Tuning a minibinder against a NIPSNAP domain

The starting design is a 63-residue minibinder that lays its strands against the helices and sheet edge of its target, a NIPSNAP domain-containing protein from the TACK group.

Starting binder: NDYDNKVIQNVFIRRRDAQGEERRKLLPIILSADLSKEERIAEVERRVAKLGEKDGWELIRIL

Target, possibly one domain of the protein: MLYIFNFNLKEYKVMEYQKFIKENEKTMVEHAPKGWKYMGTYFYVLGFGPYTAAQFWEISDYADFDTFRNHEDPTWLKLMERSMEFGTPEPTPAWLLREAGDTKITEPKKKP

Predicted starting complex, target first:
């Protein structure tokens, strides 16, 4: 499953944010919640969408949100706090996508 | 159906533990995609207020 965190960057902060990601990306991955695979940080280039950037993570199932919500690693949390300094104050949603079948066979966890 | 029509709003929350030390966490709140942005934010605030009453969590920021 693909987790997408959308956000908007402050004007004139895009280069500073890119530098922040380059400098801290390895540490962020090392301190991330178990089961969360970092896929990259991307800027929206085409279209006039509501977001400037997105960060992509791969997870296996819905139980990986339990790991995420219980993750209290101080280094990871401090990096998340620092990253928000580059963003606008307006809240933005995150998305969770699952594979649409024949591209990869991944069976979603079914509730009894 | 209901599982495929969701969005996630992340929040930063804090509390003090039994030793008086500040604890922080990043909490993903799962909501209906049918909510407007305003309705989503109101629901987030309501759920965090319940965590405050139950476990002492308070809202720092809605991401």
């Amino acid at each position: 499953m693909l987790y997408i965190f959308n956000f908007n960057l402050k004007e004139y902060k895009v280069m500073e944010y890119q530098k922040f990601i380059k400098e801290n990306e390895k540490t962020m991955v090392e301190h991330a919640p178990k089961g969360w695979k970092y896929m990259g940080t991307y800027f929206y280039v085409l279209g006039f969408g509501p977001y400037t950037a997105a960060q992509f993570w791969e997870i296996s199932d819905y139980a990986d949100f339990d790991t995420f919500r219980n993750h209290e690693d101080p280094t990871w949390l401090k990096l998340m706090e620092r990253s928000m300094e580059f963003g606008t104050p307006e809240p933005t949603p995150a998305w969770l996508l699952r594979e649409a079948g024949d591209t990869k066979i991944t069976e979603p966890k079914k509730k009894p | 159906n209901d599982y495929d029509n969701k969005v996630i709003q992340n929040v930063f929350i804090r509390r003090r533990d039994a030793q008086g030390e500040e604890r922080r966490k990043l909490l993903p709140i799962i909501l209906s995609a049918d909510l407007s942005k305003e309705e989503r934010i109101a629901e987030v605030e309501r759920r965090v207020a319940k965590l405050g009453e139950k476990d002492g969590w308070e809202l720092i920021r809605i991401l």

Binder Ile8 and Leu63 pair backbones with target Ala94 and Thr92, while binder Phe12, Leu26 and Pro28 meet the target's helices. Binder Asp4, Arg23 and Arg24 form salt bridges with target Arg98, Glu72 and Glu81, respectively. All structures and binding outcomes here are computed estimates, and none has been measured.

Each mutant is made from the best design so far and compared with it. Substitutions are always in the binder.

Problem: Is a mutant with phenylalanine 12 to asparagine and arginine 24 to valine predicted to bind more or less avidly?

Solution: Far less avidly. In the first strand, Phe12 rests against target Leu77, Met80, Glu81 and Met84; in the second, Arg24 pairs with target Glu81. The mutant cannot be placed reliably, perhaps because it loses both a hydrophobic anchor and a charge pair.

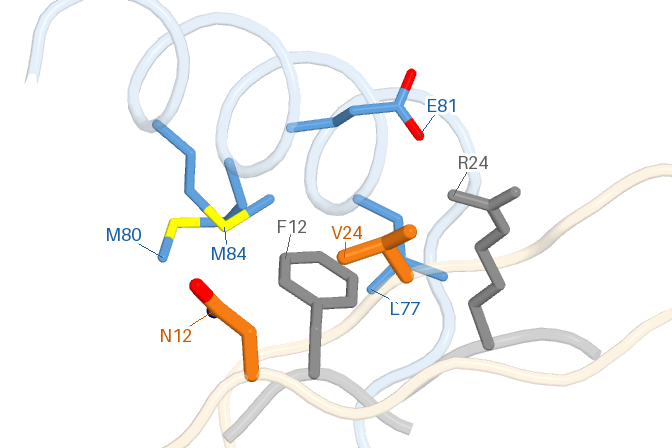
Phenylalanine 12 to asparagine and arginine 24 to valine near target Leu77, Met80, Glu81 and Met84, with old side chains gray, new ones orange and target residues blue. The close-ups each come from a single predicted structure, whose polar contacts are dashed; only those that persist from model to model count as bonds in the text.

Problem: How would you describe the predicted impact of asparagine 10 to methionine and leucine 27 to glutamine?

Solution: Strongly negative, most likely. Asn10 hydrogen-bonds to target Tyr3, which methionine is poorly equipped to do, and Leu27 lies along target Arg69. No dependable pose emerges, and either substitution could be responsible.

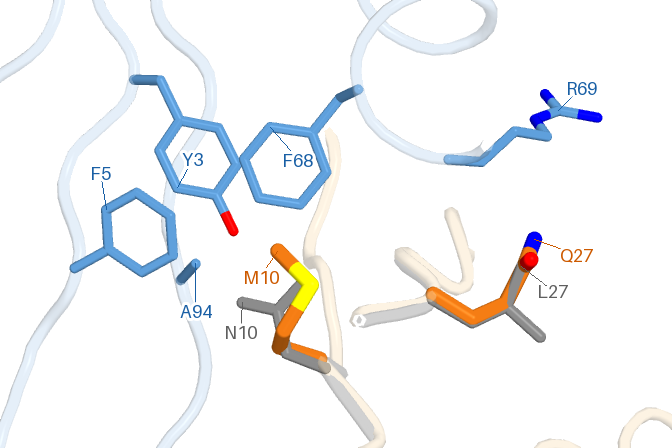
Asparagine 10 to methionine and leucine 27 to glutamine near target Tyr3 and Arg69.

Problem: What happens to predicted affinity with arginine 24 to histidine and leucine 63 to phenylalanine?

Solution: It falls. The terminal Phe63 keeps leucine's contacts with target Phe5, Met84 and Thr92, but the shorter, mostly neutral His24 only grazes target Glu81. Binder Arg23 also loses its salt bridge and Phe12 some packing, so weakened charge pairing is a plausible cause.

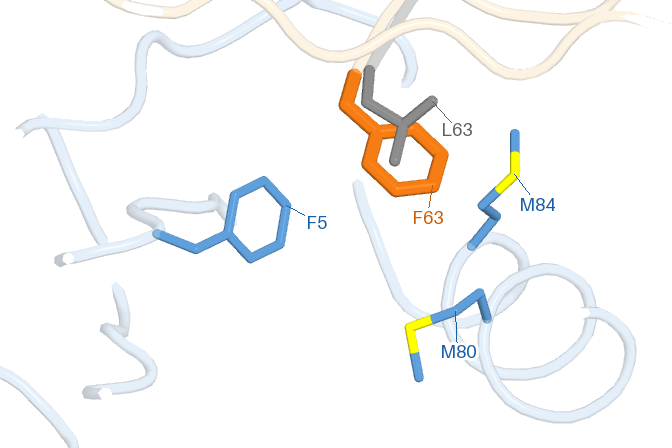
Leucine 63 to phenylalanine near target Phe5, Met80 and Met84.

Problem: Is tyrosine 3 to aspartate with arginine 61 to lysine predicted to be beneficial, detrimental or neutral?

Solution: Detrimental. Asp3 gives up tyrosine's faint touch on target Tyr62. In the third strand, Lys61 still meets target Met84 but lacks arginine's hydrogen bond to the target Thr88 backbone. Binder Asp4 loses its salt bridge too, which may contribute.

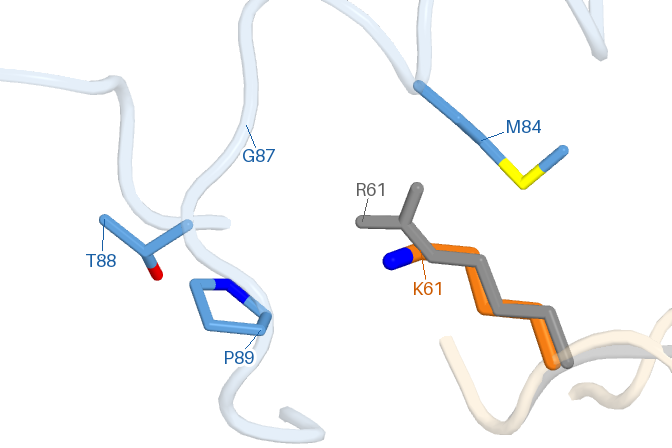
Arginine 61 to lysine near target Met84 and Thr88.

Problem: Should we expect more or less avid binding from isoleucine 8 to phenylalanine, lysine 25 to arginine and leucine 26 to tryptophan?

Solution: Less avid. Phe8 adds target Leu96 to its neighbours, and Trp26 reaches beyond target Phe68 to Phe5, Met80 and Met84. Arg25 trades target Arg69 for a salt bridge with Glu72. Binder Phe12 loses target Met80, hinting at crowding, but the contacts do not clearly explain the decline.

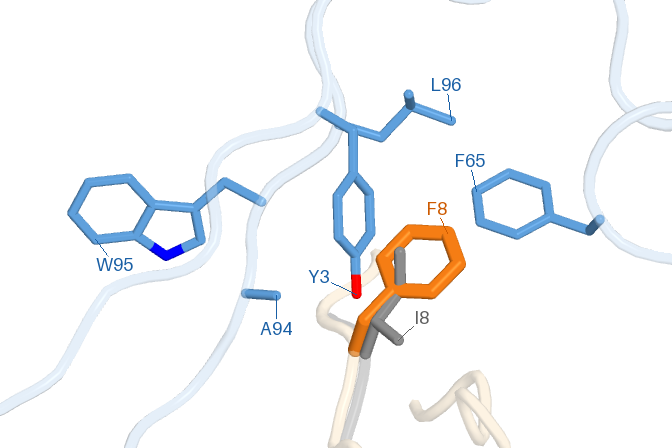
Isoleucine 8 to phenylalanine near target Tyr3, Phe65, Ala94 and Leu96.

Problem: What is the expected impact of isoleucine 8 to leucine and phenylalanine 12 to isoleucine?

Solution: Very negative, most likely. Leu8 loses target Phe65 and the backbone bond to Ala94, while Ile12 no longer reaches target Met80 or Met84. The binder shifts, breaking the polar links of its Asp4, Gln9 and Asn10. Side-chain shape along this strand seems to matter, beyond hydrophobicity.

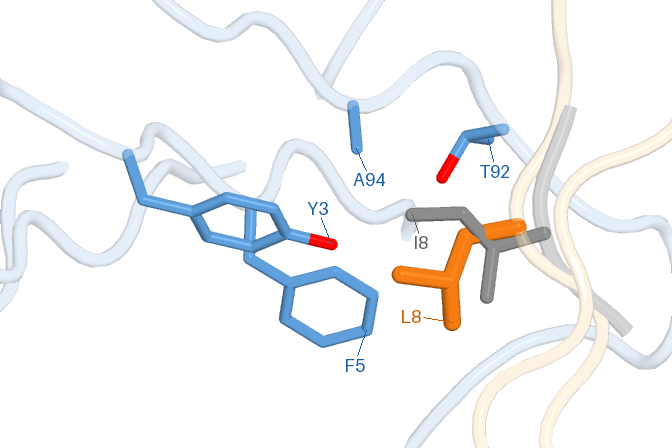
Isoleucine 8 to leucine near target Tyr3 and Ala94, with the old binder laid onto the new pose.

Problem: How does predicted affinity respond to arginine 40 to histidine and isoleucine 62 to valine?

Solution: It drops. The smaller Val62 still meets target Pro91, while His40, in the binder's helix, loses arginine's light touch on target Pro93. Binder Gln9 loses its hydrogen bond to target Thr92. These modest differences leave the cause unclear.

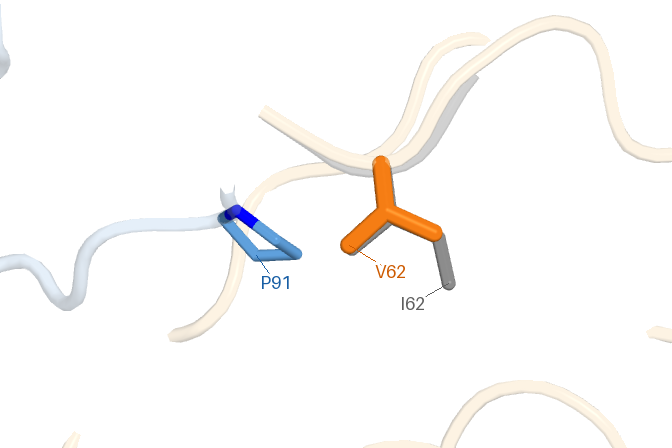
Isoleucine 62 to valine beside target Pro91.

Problem: Which label fits the prediction for tyrosine 3 to asparagine, arginine 61 to phenylalanine and leucine 63 to phenylalanine: beneficial, detrimental or neutral?

Solution: Detrimental. Both rings keep contact with target Met84, but Phe61 cannot hydrogen-bond to target Thr88, and Phe63 holds only part of the bonding to target Thr92. Asn3 leaves target Tyr62, and binder Asp4 again loses its salt bridge. The polar losses may outweigh packing gained elsewhere.

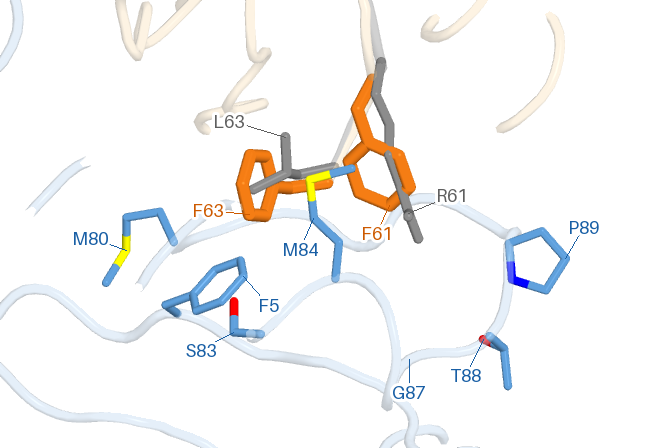
Leucine 63 to phenylalanine and arginine 61 to phenylalanine near target Phe5, Met84 and Thr88.

Problem: With leucine 26 to glutamine and arginine 40 to tyrosine, is modelled binding more or less avid?

Solution: Less avid. Gln26 keeps target Phe68, adds Met80 and hydrogen-bonds to Trp76, while Tyr40, like arginine, only brushes target Pro93. Putting a polar amide among hydrophobic residues may cost more than the new bond returns.

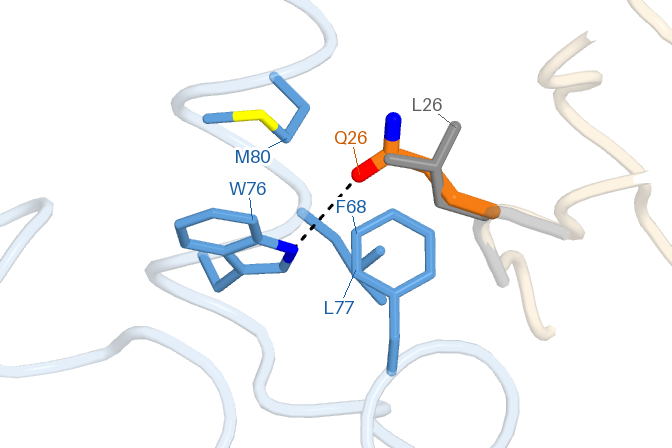
Leucine 26 to glutamine near target Phe68, Trp76, Leu77 and Met80.

Problem: How would you describe the predicted effect of lysine 25 to tryptophan, lysine 37 to tryptophan and arginine 61 to tyrosine?

Solution: Strongly negative, most likely. Lys25 hydrogen-bonds to the target Arg69 backbone, Lys37 grazes target Glu90 and Pro91, and Arg61 bonds to target Thr88. With bulky rings replacing these flexible cations, no trustworthy pose is found, and the blame cannot be divided.

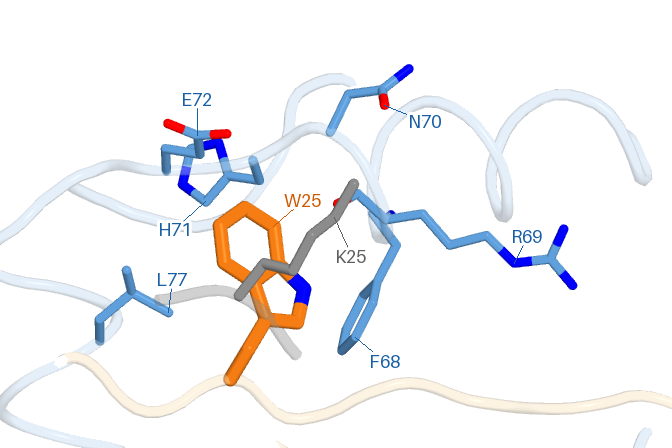
Lysine 25 to tryptophan near target Arg69 and Glu72.

Problem: What change in predicted affinity follows aspartate 4 to asparagine, arginine 24 to lysine and arginine 40 to lysine?

Solution: It falls. Lys24 preserves the salt bridge to target Glu81, but Lys40 loses touch with target Pro93, and neutral Asn4 abandons target Arg98. That missing charge pair is a reasonable suspect, though binder Gln9 also loses its hydrogen bond.

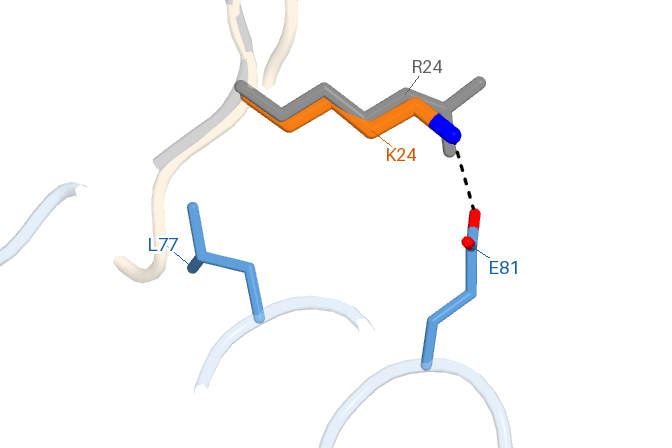
Arginine 24 to lysine near target Leu77 and Glu81.

Problem: Is the prediction for leucine 26 to isoleucine with isoleucine 30 to phenylalanine beneficial, detrimental or neutral?

Solution: Beneficial. Ile26 extends leucine's contact with target Phe68 to Leu77 and Met80, and Phe30 reaches target Phe65 from a previously idle position. Fuller hydrophobic coverage apparently outweighs losing binder Lys25's hydrogen bond and Leu63's contact with target Phe5. Both substitutions are carried forward.

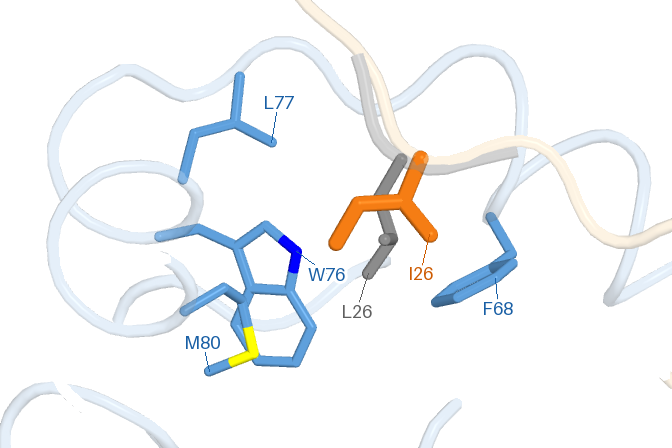
Leucine 26 to isoleucine near target Phe68, Trp76, Leu77 and Met80.

Problem: Are phenylalanine 30 to tyrosine and arginine 40 to methionine expected to make binding more or less avid?

Solution: Less avid. Tyr30 stays on target Phe65 and adds a hydrogen bond to Arg69. Met40 contacts target Pro91 instead of brushing Pro93, while binder Ile41 loses Pro91 and Gln9 its hydrogen bond. Methionine may simply displace a useful neighbour.

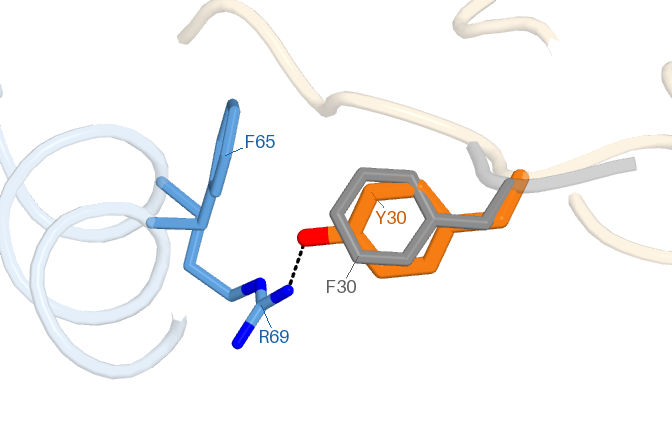
Phenylalanine 30 to tyrosine near target Phe65 and Arg69.

Problem: What is the predicted impact of leucine 27 to glutamate and leucine 63 to methionine?

Solution: Positive, most likely. Glu27 lies along target Arg69 as leucine does, and adds a salt bridge, a plausible source of the gain. Met63 keeps leucine's contacts with target Met84 and Thr92, and binder Asn10 gains target Phe68. Both substitutions are kept.

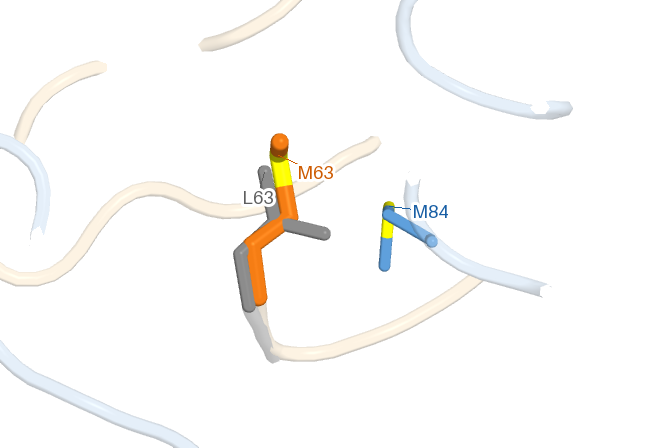
Leucine 63 to methionine beside target Met84.

Problem: Where does predicted affinity go with glutamate 27 to lysine and proline 28 to glutamate?

Solution: It falls steeply, and the pose becomes uncertain. Lys27 puts a positive charge where glutamate pairs with target Arg69. Glu28 puts a charge where proline nestles against target Phe65, Phe68 and Arg69. Either mismatch could be disruptive.

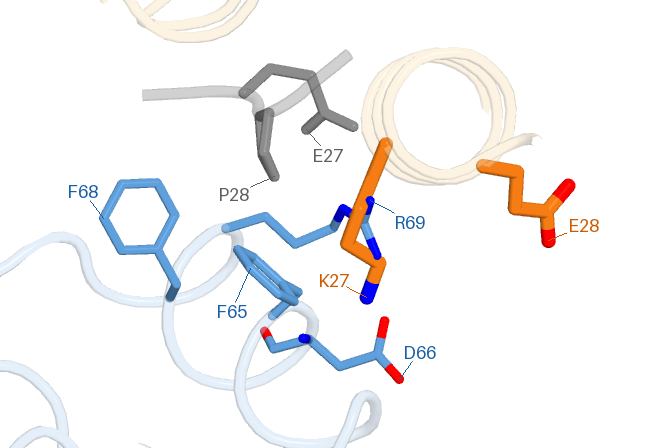
Proline 28 to glutamate and glutamate 27 to lysine near target Phe65, Phe68 and Arg69, with the mutant laid onto the earlier design's pose.

Problem: Would you label lysine 25 to arginine, leucine 31 to valine and lysine 37 to leucine as beneficial, detrimental or neutral in the model?

Solution: Beneficial. Leu37 exchanges lysine's salt bridge with target Glu90 for packing against Glu90 and Pro91. Arg25, replacing a loosely engaged lysine, sits near the like charge of target Arg69, and position 31 still makes no steady contact. Binder Gln9 and Met63 lose their bonds to target Thr92. Covering the proline may help, but the contacts explain the gain poorly. All three substitutions are carried forward.

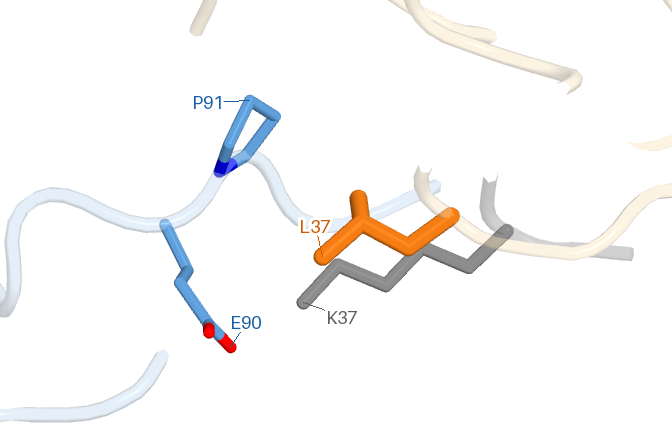
Lysine 37 to leucine near target Glu90 and Pro91.

Problem: Is a mutant with arginine 23 to histidine and isoleucine 26 to alanine predicted to bind more or less avidly?

Solution: Less avidly. His23 offers target Glu72 a hydrogen bond in place of a salt bridge and packing. Ala26 keeps target Phe68 and Met80 but falls short of Leu77. Both weaker charge pairing and an underfilled patch could contribute.

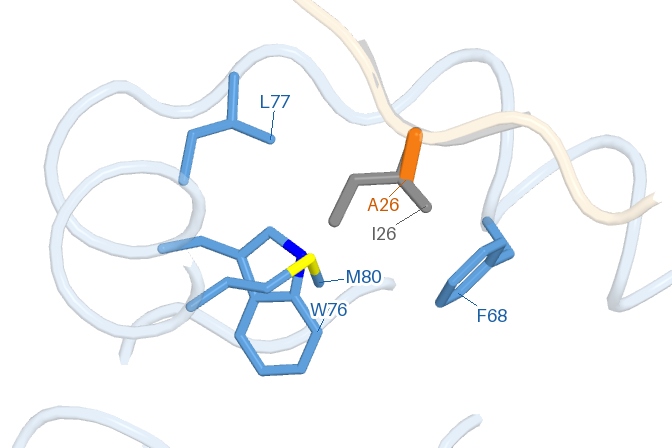
Isoleucine 26 to alanine near target Phe68, Leu77 and Met80.

Problem: How would you describe the expected impact of arginine 61 to tyrosine and methionine 63 to isoleucine?

Solution: Negligible, most likely. Both positions keep target Met84, and Arg61 by now has no hydrogen bond to lose. Ile63 regains target Phe5 and the backbone bond to Thr92, without evident benefit. The substitutions are not kept.

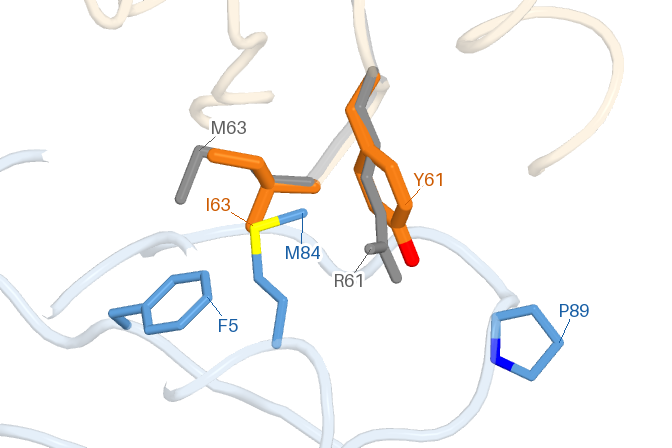
Methionine 63 to isoleucine and arginine 61 to tyrosine near target Phe5 and Met84.

Problem: How does predicted affinity change with asparagine 1 to glycine and phenylalanine 12 to methionine?

Solution: It holds about steady. Gly1 sheds faint contacts with target Tyr62 and Arg98. Met12 keeps target Glu81 but loses Met80 and Met84, which the improved interface can perhaps afford. Neither substitution is kept.

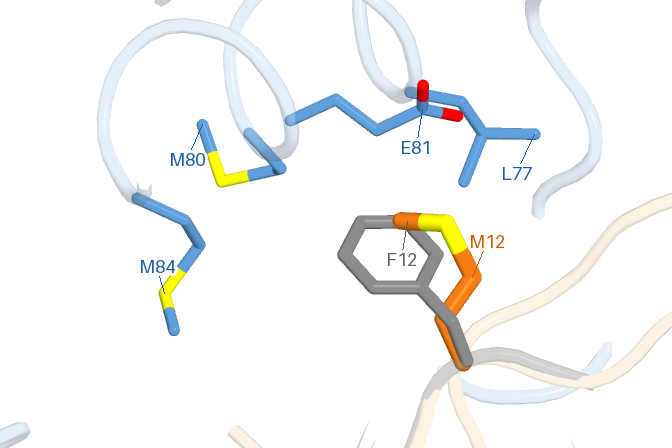
Phenylalanine 12 to methionine near target Met80, Glu81 and Met84.

The best design overall carries Arg25, Ile26, Glu27, Phe30, Val31, Leu37 and Met63. Its interface is confidently modelled, and its predicted binding is far better than the starting design's.

Final binder: NDYDNKVIQNVFIRRRDAQGEERRRIEPIFVSADLSLEERIAEVERRVAKLGEKDGWELIRIM

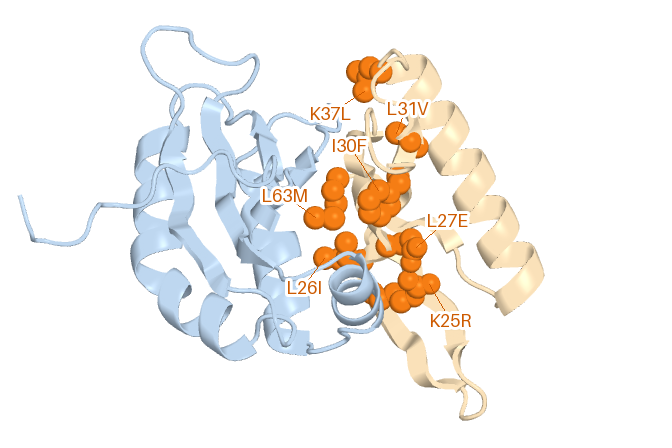
The final complex, with the target pale blue, the binder pale orange and side chains that differ from the start as orange spheres.

What does this target want? Since substitutions always come in groups, each preference is an inference. The predictions favor well-fitted hydrophobic side chains: binder Ile8 at the sheet edge by target Ala94, and binder Ile26, Pro28 and Phe30 over target Phe65, Phe68, Leu77 and Met80. Position 12 suits phenylalanine or, in the improved design, methionine. Binder Leu37, Ile41 and Ile62 cover target Pro91, and methionine or isoleucine at 63 meets target Met84.

Around this core, the predictions favor binder Asn10 bonded to target Tyr3, and complementary charges: binder Asp4 and Glu27 facing target Arg98 and Arg69, and binder Arg23 and Arg24 facing target Glu72 and Glu81. They argue against removing those charges, charging position 28, making position 26 polar, tiny or very bulky, and adding large rings merely to gain contacts.